# Mutating a minibinder against an SRPBCC family protein from Aquimarina

The surface covered by the binder consisted of a helical stretch of the target, an SRPBCC family protein from Aquimarina, together with neighbouring loops and strands. It mixed nonpolar patches with acidic side chains. All structures and binding effects described here were computed, not measured.

Target sequence: MNCTIEIKHKYNTSSNNIWDILKTGNNVDKWFPFIASCDLTGEGVGAKRICKTQEGHTIAESIITIDEDDKIFTYIIDHHNLDTPTKNIWGRMQVLNENDETYVHWKLNFDLTQKLDDQLYIELEDGMKDLLQSGLVQLEMVATS

Starting binder, 66 residues: MALTKEELAEETEGMTRSQVLRFMRRYFAENAGSPASRAAMFLLLMYFLVNLQLRFPDEDEDEDEQ

The predicted pose of the binder on its target:
């Protein structure tokens, strides 16, 4: 089953401050509490990053899109050894300026590797949204320091 | 202090699906106060959701004692 998780967070700083952090694809461990380290090889589209989680899991990713005009950053997860029921994961982050307010919209798309009924899927969705939201909250602290 | 997977299995032994879900929501809320503990709680949540589906394959399963 293909699934989509989306969150949006408002910032009290400029869109360029947020975008300058996100567009590198690097330093994910500085704002995303789930990630303990981030090693980027290459630069820009086609660059690869190896992230380690706080629990010691590995997430290998490729940077796919960097759109300066629309402030869109996309990536795919090439491999991970997390015990989550997810595969074929890709992410999209966009920095938006709406009514002079800065937002980040973060979309995560994936396939479930195991059947979950509707009730259990809601719990998965809520847990994933909470995790991503915690990253966007810390991103504001990094962007304004 | 975060419970291990084994300790959580012991804590939820004999519970119905609804009781396990309520326990997990409470446990997560009480123990996800720091960034590191939030990461650990997320992984425990994913683990338990998969195992709940295996333990209780029918989503309409009642809390009734049989």
């Amino acid at each position: 089953m293909n699934c989509t998780i989306e969150i949006k967070h408002k910032y009290n700083t400029s869109s360029n401050n947020i975008w300058d952090i996100l567009k590198t694809g690097n330093n994910v461990d500085k704002w995303f509490p789930f990630i303990a380290s981030c090693d980027l090889t290459g630069e820009g589209v086609g660059a690869k990053r190896i992230c380690k989680t706080q629990e010691g899991h590995t997430i290998a990713e490729s940077i796919i899109t960097i759109d300066e005009d629309d402030k869109i950053f996309t990536y795919i997860i090439d491999h991970h050894n997390l015990d989550t029921p997810t595969k074929n994961i890709w992410g999209r982050m966009q920095v938006l300026n709406e009514n002079d307010e800065t937002y980040v919209h973060w979309k995560l798309n994936f396939d479930l590797t195991q059947k979950l009924d509707d009730q259990l899927y809601i719990e998965l969705e809520d847990g994933m949204k909470d995790l991503l939201q915690s990253g966007l909250v810390q991103l504001e602290m990094v962007a304004t320091s | 202090m975060a419970l291990t997977k084994e300790e959580l299995a012991e804590e939820t032994e004999g519970m119905t699906r609804s009781q396990v879900l309520r326990f997990m929501r409470r446990y997560f809320a009480e123990n996800a106060g720091s960034p590191a503990s939030r990461a650990a709680m997320f992984l425990l949540l994913m683990y338990f959701l998969v195992n709940l589906q295996l333990r209780f394959p029918d989503e309409d399963e009642d809390e009734d004692e049989q």

In the starting model, the binder's third helix supplied most of the interface, laying Phe42, Met46 and Leu49 against nonpolar target residues that included Phe34, Leu120, Leu124 and Leu131. Binder residues Lys5, Arg17, Arg25 and Arg38 formed salt bridges with the target's Asp83, Asp117, Glu123 and Asp130, respectively. Each step mutated the current lead, the best design up to that point.

## 1. A36S

With A36S in place, predicted binding stayed about level. Ala36, in the binder's third helix, had no steady target contact, and serine only grazed the target's Gln54. The added hydroxyl apparently found little to do, and the starting design remained the lead.

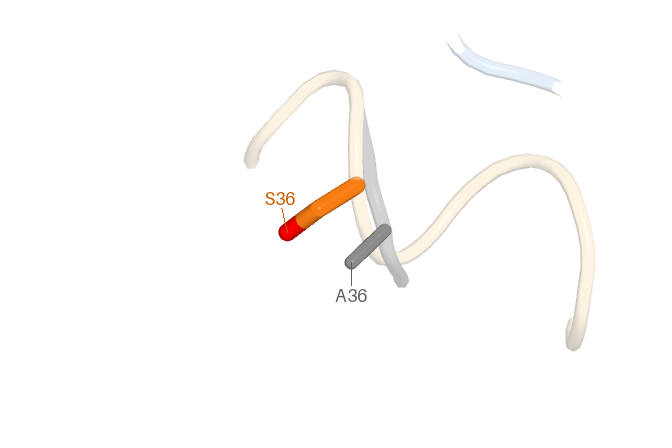
A36S, with no target residue near enough to draw; close-ups show the old side chain in gray, the new one in orange and target residues in blue. The close-ups each come from a single predicted structure, whose polar contacts are dashed; the text follows the consensus of the predictions, so the two can differ.

## 2. V50H

Adding V50H was predicted to weaken binding. Val50 in the third helix had rested against the target's Pro85 and Gln114, with a backbone hydrogen bond to the latter. The mutant could not be placed reliably and was dropped. A larger, more polar ring may have fitted this spot poorly.

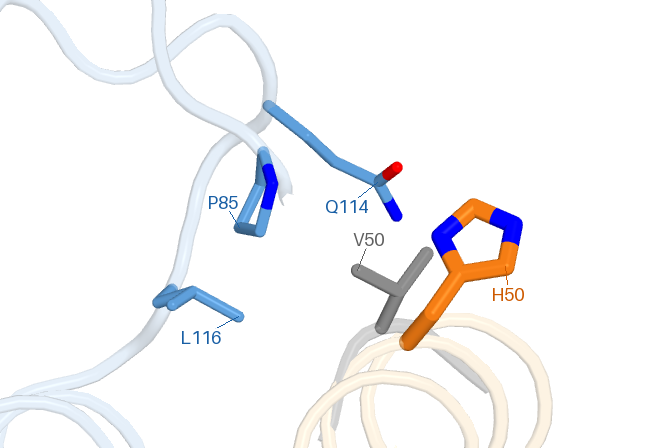
V50H overlaid on the earlier pose, with target residues Pro85, Gln114 and Leu116.

## 3. R17N and P35H

Relative to the current lead, R17N and P35H made the modelled interaction much weaker. Arg17 in the second helix had bridged to the target's Asp117, hydrogen-bonded to Gln119 and leaned on Leu120. Pro35 in the third helix had touched the target's Pro33. Asparagine lacks arginine's reach and charge, but with no dependable pose, neither mutation could be singled out. Both were discarded.

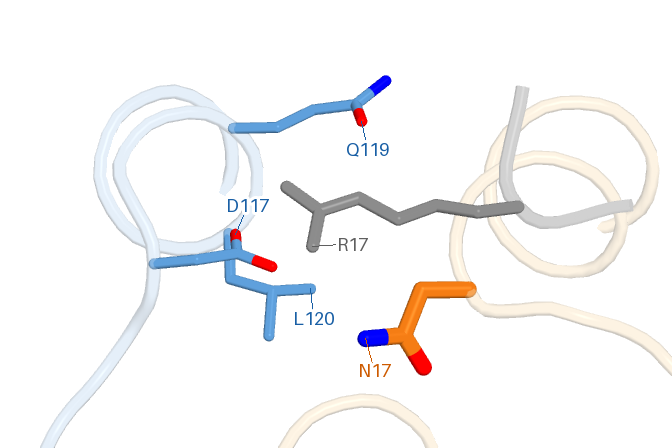
R17N with target residues Asp117, Gln119 and Leu120.

## 4. R38N and L49W

The sequence containing R38N and L49W was predicted to bind far more loosely. In the third helix, Arg38 had paired with the target's Asp130, while Leu49 lay against Leu120, Glu123 and Leu124. The mutant's placement was uncertain. Lost charge, added bulk or both could have been responsible, and the lead was unchanged.

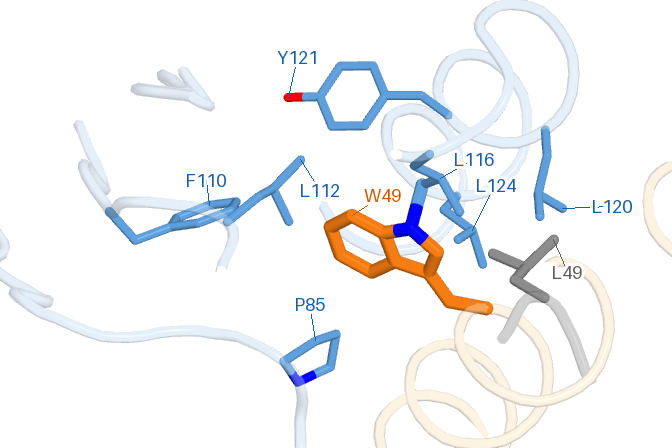
L49W with nearby target residues, including Leu116, Leu120 and Leu124.

## 5. A36L

Introducing A36L increased the computed affinity, and this design became the current lead. Like alanine, Leu36 made no steady target contact, so direct packing did not explain the gain. Elsewhere, the binder's Arg38 reached the target's Pro33 and Leu131, and Ala39 reached Thr53. Phe42 lost the target's Thr84, and Leu43 left Phe34 and Glu55. Leucine may have subtly changed how the helix sat.

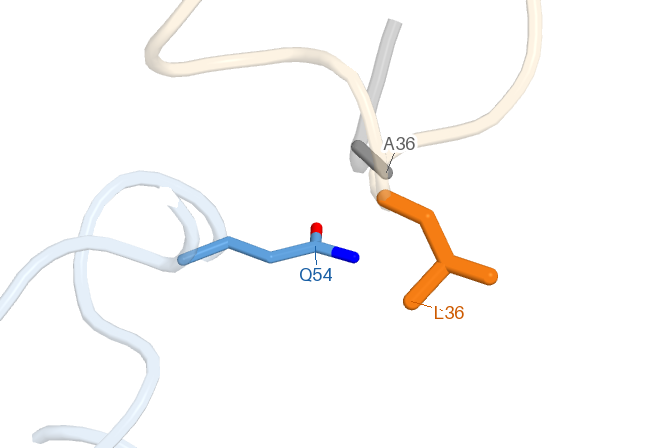
A36L with target residue Gln54.

## 6. K5R

With K5R, predicted binding held roughly steady. Lysine and arginine at this first-helix position both formed a salt bridge with the target's Asp83, suggesting that either positive group served here. Lys5 was retained.

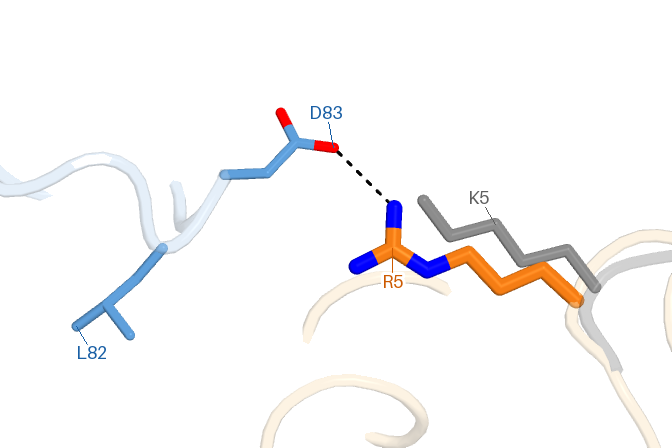
K5R with target residues Leu82 and Asp83.

## 7. L43E

Adding L43E was expected to make binding much weaker. Leu43 in the third helix had contacted the target's His57 and Leu82. Glutamate hydrogen-bonded to Thr53 and His57 and lay against Phe34 and Glu55, while the contacts that binder residues Arg38 and Ala39 had gained in step 5 disappeared. In this background, the new hydrogen bonds may not have repaid the cost of placing a carboxylate beside the target's Glu55. The lead kept Leu43.

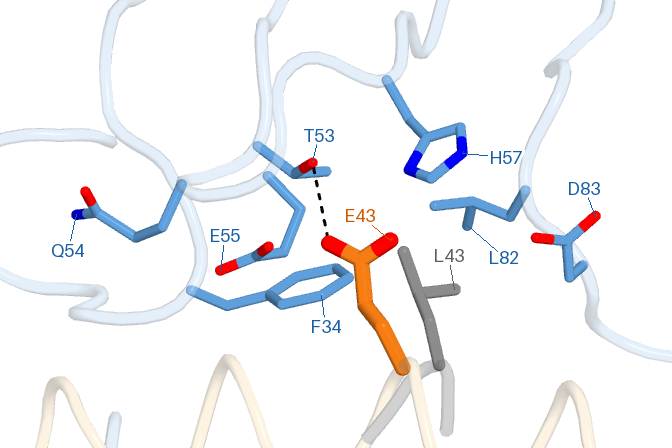
L43E with target residues including Phe34, Thr53, Glu55 and His57.

## 8. R38H

Compared with the current lead, R38H sharply weakened the predicted interaction. Arg38 had lain against the target's Pro33 and Leu131 and hydrogen-bonded to Ser134. The pose shifted, and histidine met the target's Trp106 instead. The binder's Lys5 also lost its bridge to Asp83. The ring may have favored a poorer seating of the whole binder, and the mutation was dropped.

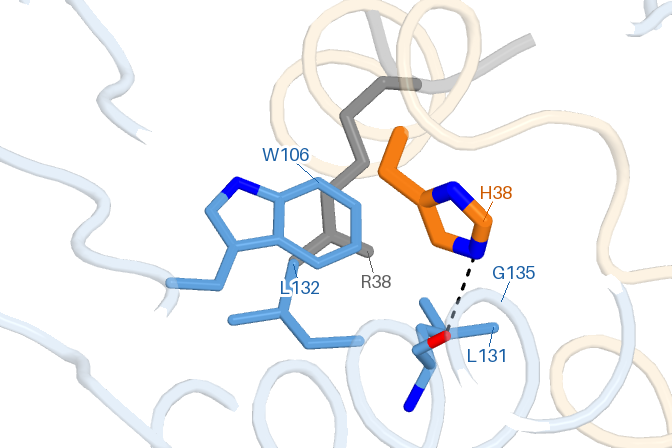
R38H, with the old binder overlaid on the new pose, beside target residues Trp106, Leu131, Leu132 and Gly135.

## 9. F42Y and L49Y

The sequence containing F42Y and L49Y bound far more loosely in the prediction and had no reliable pose. The binder's Phe42 had sat among the target's Phe34, Gly127, Met128 and Leu131, and Leu49 against Glu123 and Leu124. Hydroxyl groups are costly to bury without partners, and tyrosine is bulkier than leucine. Either could have mattered, and neither mutation was kept.

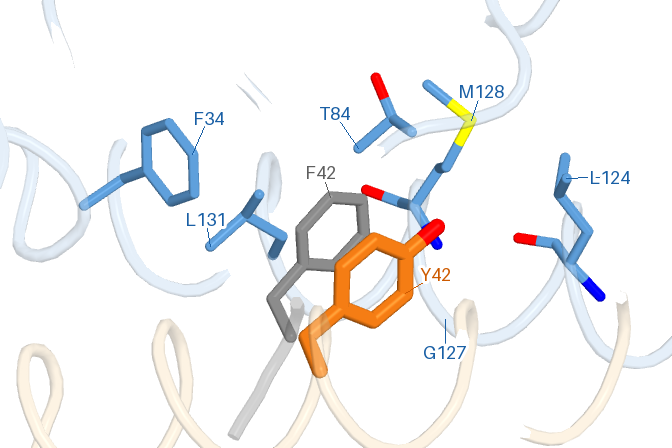
F42Y overlaid on the earlier pose, with target residues including Phe34, Met128 and Leu131.

## 10. A40K and L52I

Introducing A40K and L52I raised the predicted affinity, and both third-helix mutations entered the current lead. Ala40 had only brushed the target's Glu55, whereas lysine lay against it, putting positive charge near an acid. Ile52 preserved leucine's contact with the target's Leu120. The binder's Leu49 also reached Leu120, while Leu43 lost His57. Neither mutation was tried alone, so the credit stayed with the pair.

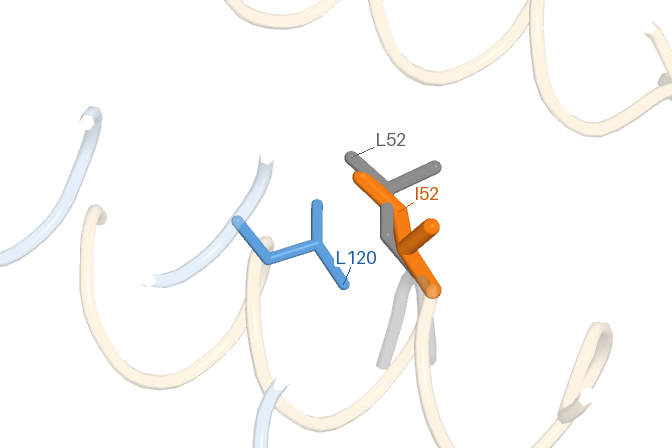
L52I with target residue Leu120.

## 11. M24E and F42L

With M24E and F42L in place, computed binding fell steeply. Met24 in the second helix had rested on the target's Glu123, and glutamate brought a like charge close to it. Leu42 kept the phenylalanine's contacts with the target's Met128 and Leu131 and touched Gly127, but lost Phe34 and Leu124. Repulsion and a less well filled nonpolar patch were both plausible causes. The pair was discarded.

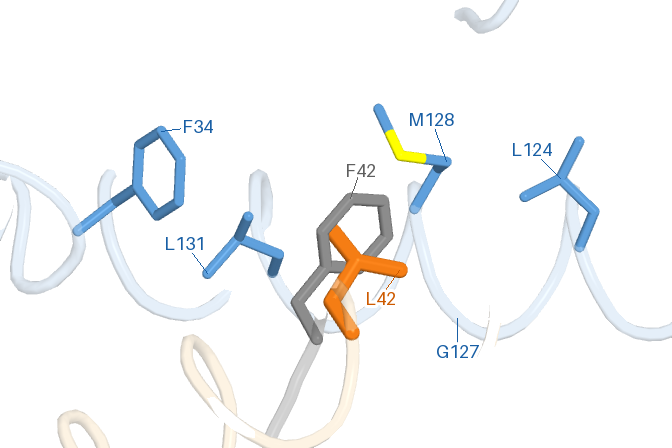
F42L with target residues Phe34, Leu124, Gly127, Met128 and Leu131.

## 12. R38P

Adding R38P made little difference to predicted binding, so Arg38 stayed. Arginine had touched the target's Pro33 and Leu131, and proline kept only Pro33. Proline is often tolerated near the start of a helix, as it was here. The result suggested that this lead did not need a positive charge at position 38.

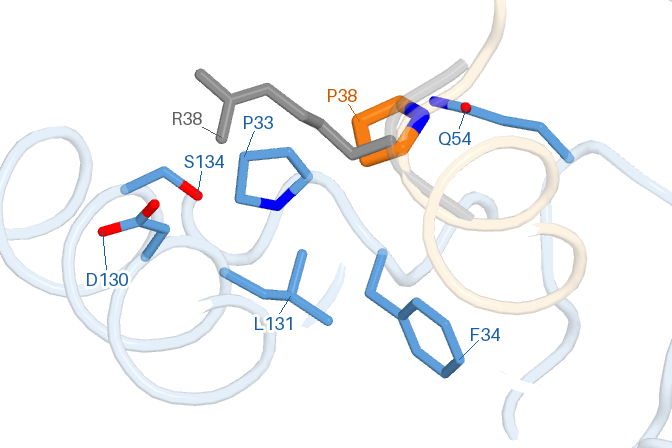
R38P with target residues including Pro33, Asp130 and Leu131.

## 13. L49W

Relative to the current lead, L49W made the modelled interaction far weaker and was dropped. Leu49 had fitted among the target's Leu116, Leu120, Glu123 and Leu124, whereas the tryptophan variant could not be positioned with confidence. Along with steps 4 and 9, this suggested too little room for a large aromatic ring.

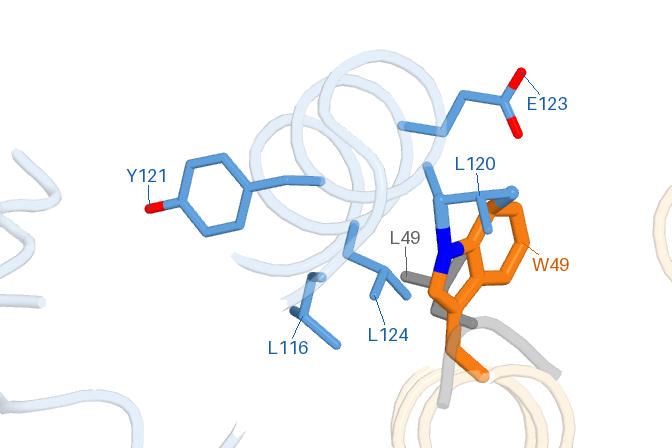
L49W with target residues Leu116, Leu120, Tyr121, Glu123 and Leu124.

## 14. L43E

The sequence containing L43E was predicted to bind more tightly and became the current lead. Leu43 had touched only the target's Leu82. Glutamate lay against Phe34, His57 and Leu82 and hydrogen-bonded to Thr53, His57 and the backbone of Asp83, despite the like charge of that aspartate nearby.

The same mutation had cost heavily in step 7, before A40K and L52I were present. This time Glu43 gained the backbone bond and did not press against the target's Glu55, which may explain the reversal. Lys40 could also have offset the local negative charge, although that was not tested separately.

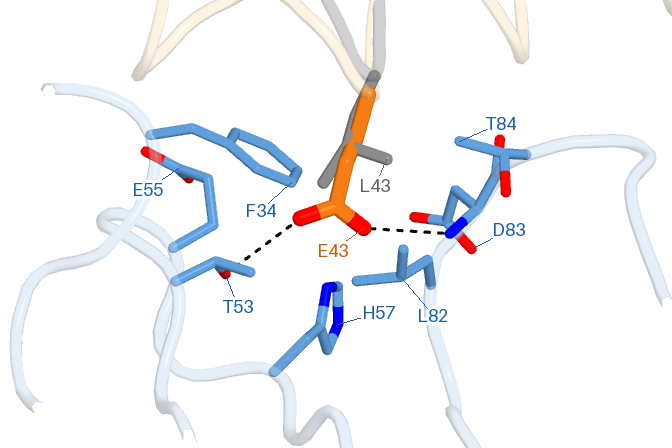
L43E with target residues including Thr53, His57, Leu82 and Asp83.

## 15. K5R and L45F

Introducing K5R and L45F greatly decreased the predicted affinity. Arg5 kept the salt bridge to the target's Asp83. In the third helix, Leu45 had skimmed the target's Gly127, while phenylalanine met Glu123, which the binder's Met24 no longer touched. Glu43 lost Leu82 and the Asp83 backbone bond and came against Glu55. The ring may have unsettled the interface, but its effect was not isolated. Neither mutation was kept.

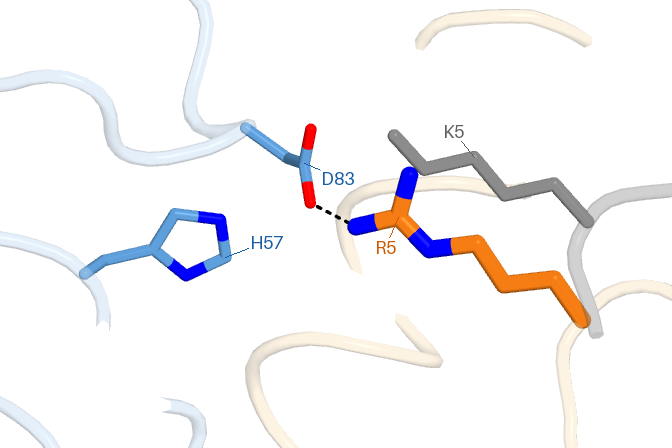
K5R with target residues His57 and Asp83.

## 16. L54K

With L54K, modelled binding dropped sharply, and the lead stood. Leu54 in the third helix had rested on the target's Gln114, but lysine made no steady contact. The binder's Met24, Ala39 and Lys40 also lost contacts, and Glu43 met the target's Glu55. The leucine may have helped steady the helix beyond its own small footprint.

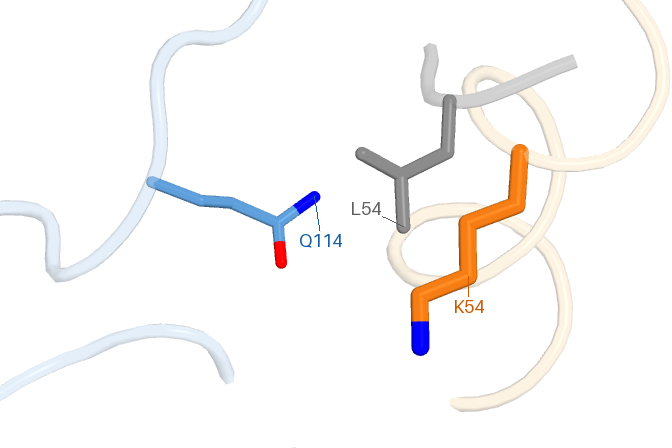
L54K with target residue Gln114.

## 17. K5R and R38L

Adding K5R and R38L was predicted to make binding much weaker. Arg5 kept the bridge to the target's Asp83 and added a hydrogen bond to its backbone. Arg38 had only grazed the target's Asp130, whereas leucine lay against Pro33, Phe34 and Leu131. The binder's Leu36 and Lys40 lost Gln54, and Ala39 lost Pro33. These contacts did not clearly explain so large a decline, and both mutations were dropped.

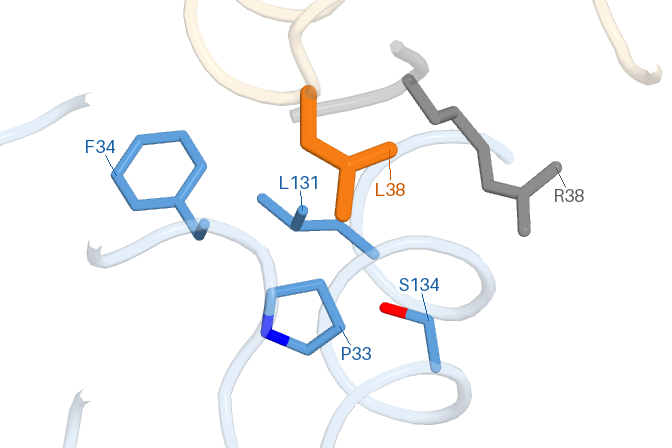
R38L, with the old binder overlaid on the new pose, beside target residues Pro33, Phe34, Leu131 and Ser134.

## 18. K5R and D64P

Against the current lead, K5R and D64P made the computed interaction far weaker and were discarded. Arg5 bridged to the target's Glu55 as well as Asp83, while position 64, in the binder's tail, made no steady contact before or after. Glu43 lost its bond to the Asp83 backbone. Although neutral in step 6, Arg5 may have disturbed the network around Glu43, but it was never tried alone in this background.

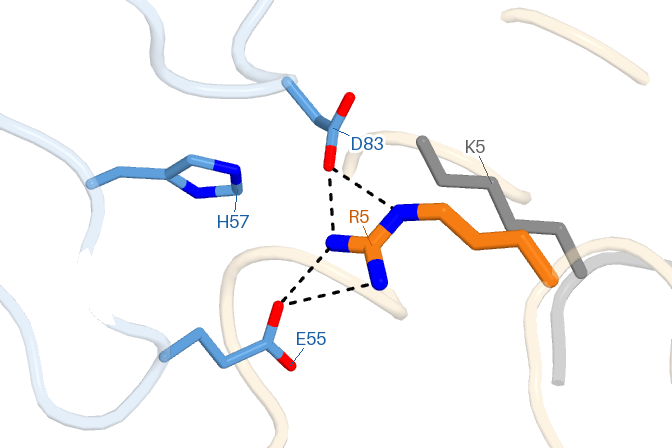
K5R with target residues Glu55, His57 and Asp83.

## The final design

The best design was the lead from step 14, carrying A36L, A40K, L43E and L52I. It had a confidently modelled interface and was predicted to bind far better than the start.

Final sequence: MALTKEELAEETEGMTRSQVLRFMRRYFAENAGSPLSRAKMFELLMYFLVNIQLRFPDEDEDEDEQ

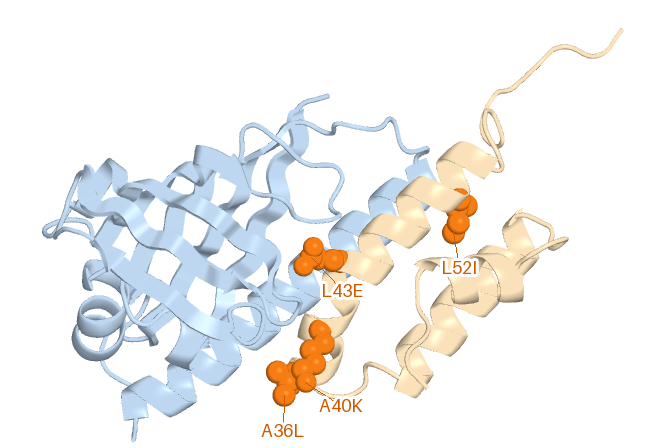
The final complex, with the target in pale blue, the binder in pale orange and side chains that differ from the start as orange spheres.

## What the target wants from a binder

The predictions favored a nonpolar face on the binder's third helix: Phe42 against the target's Phe34, Met128 and Leu131, Met46 and Leu49 against Leu124, Val50 on Pro85, Ile52 on Leu120 and Leu54 on Gln114. Binder Gln53 added a hydrogen bond to the backbone of Asp117. Around this face, the best design kept positive residues at 5, 17 and 25, opposite the target's Asp83, Asp117 and Glu123.

They also favored leucine at binder position 36 and the pairing of Lys40 with Ile52. Glutamate at 43, bonded to the target's Thr53, His57 and Asp83 backbone, was favored only once that pair was present.

The predictions argued against tryptophan at 49, histidine at 38 or 50, and lysine at 54. With less certainty, because the mutations came in pairs, they also disfavored replacing Phe42 or Arg17, enlarging Leu45, and placing an acid at 24 beside the target's Glu123.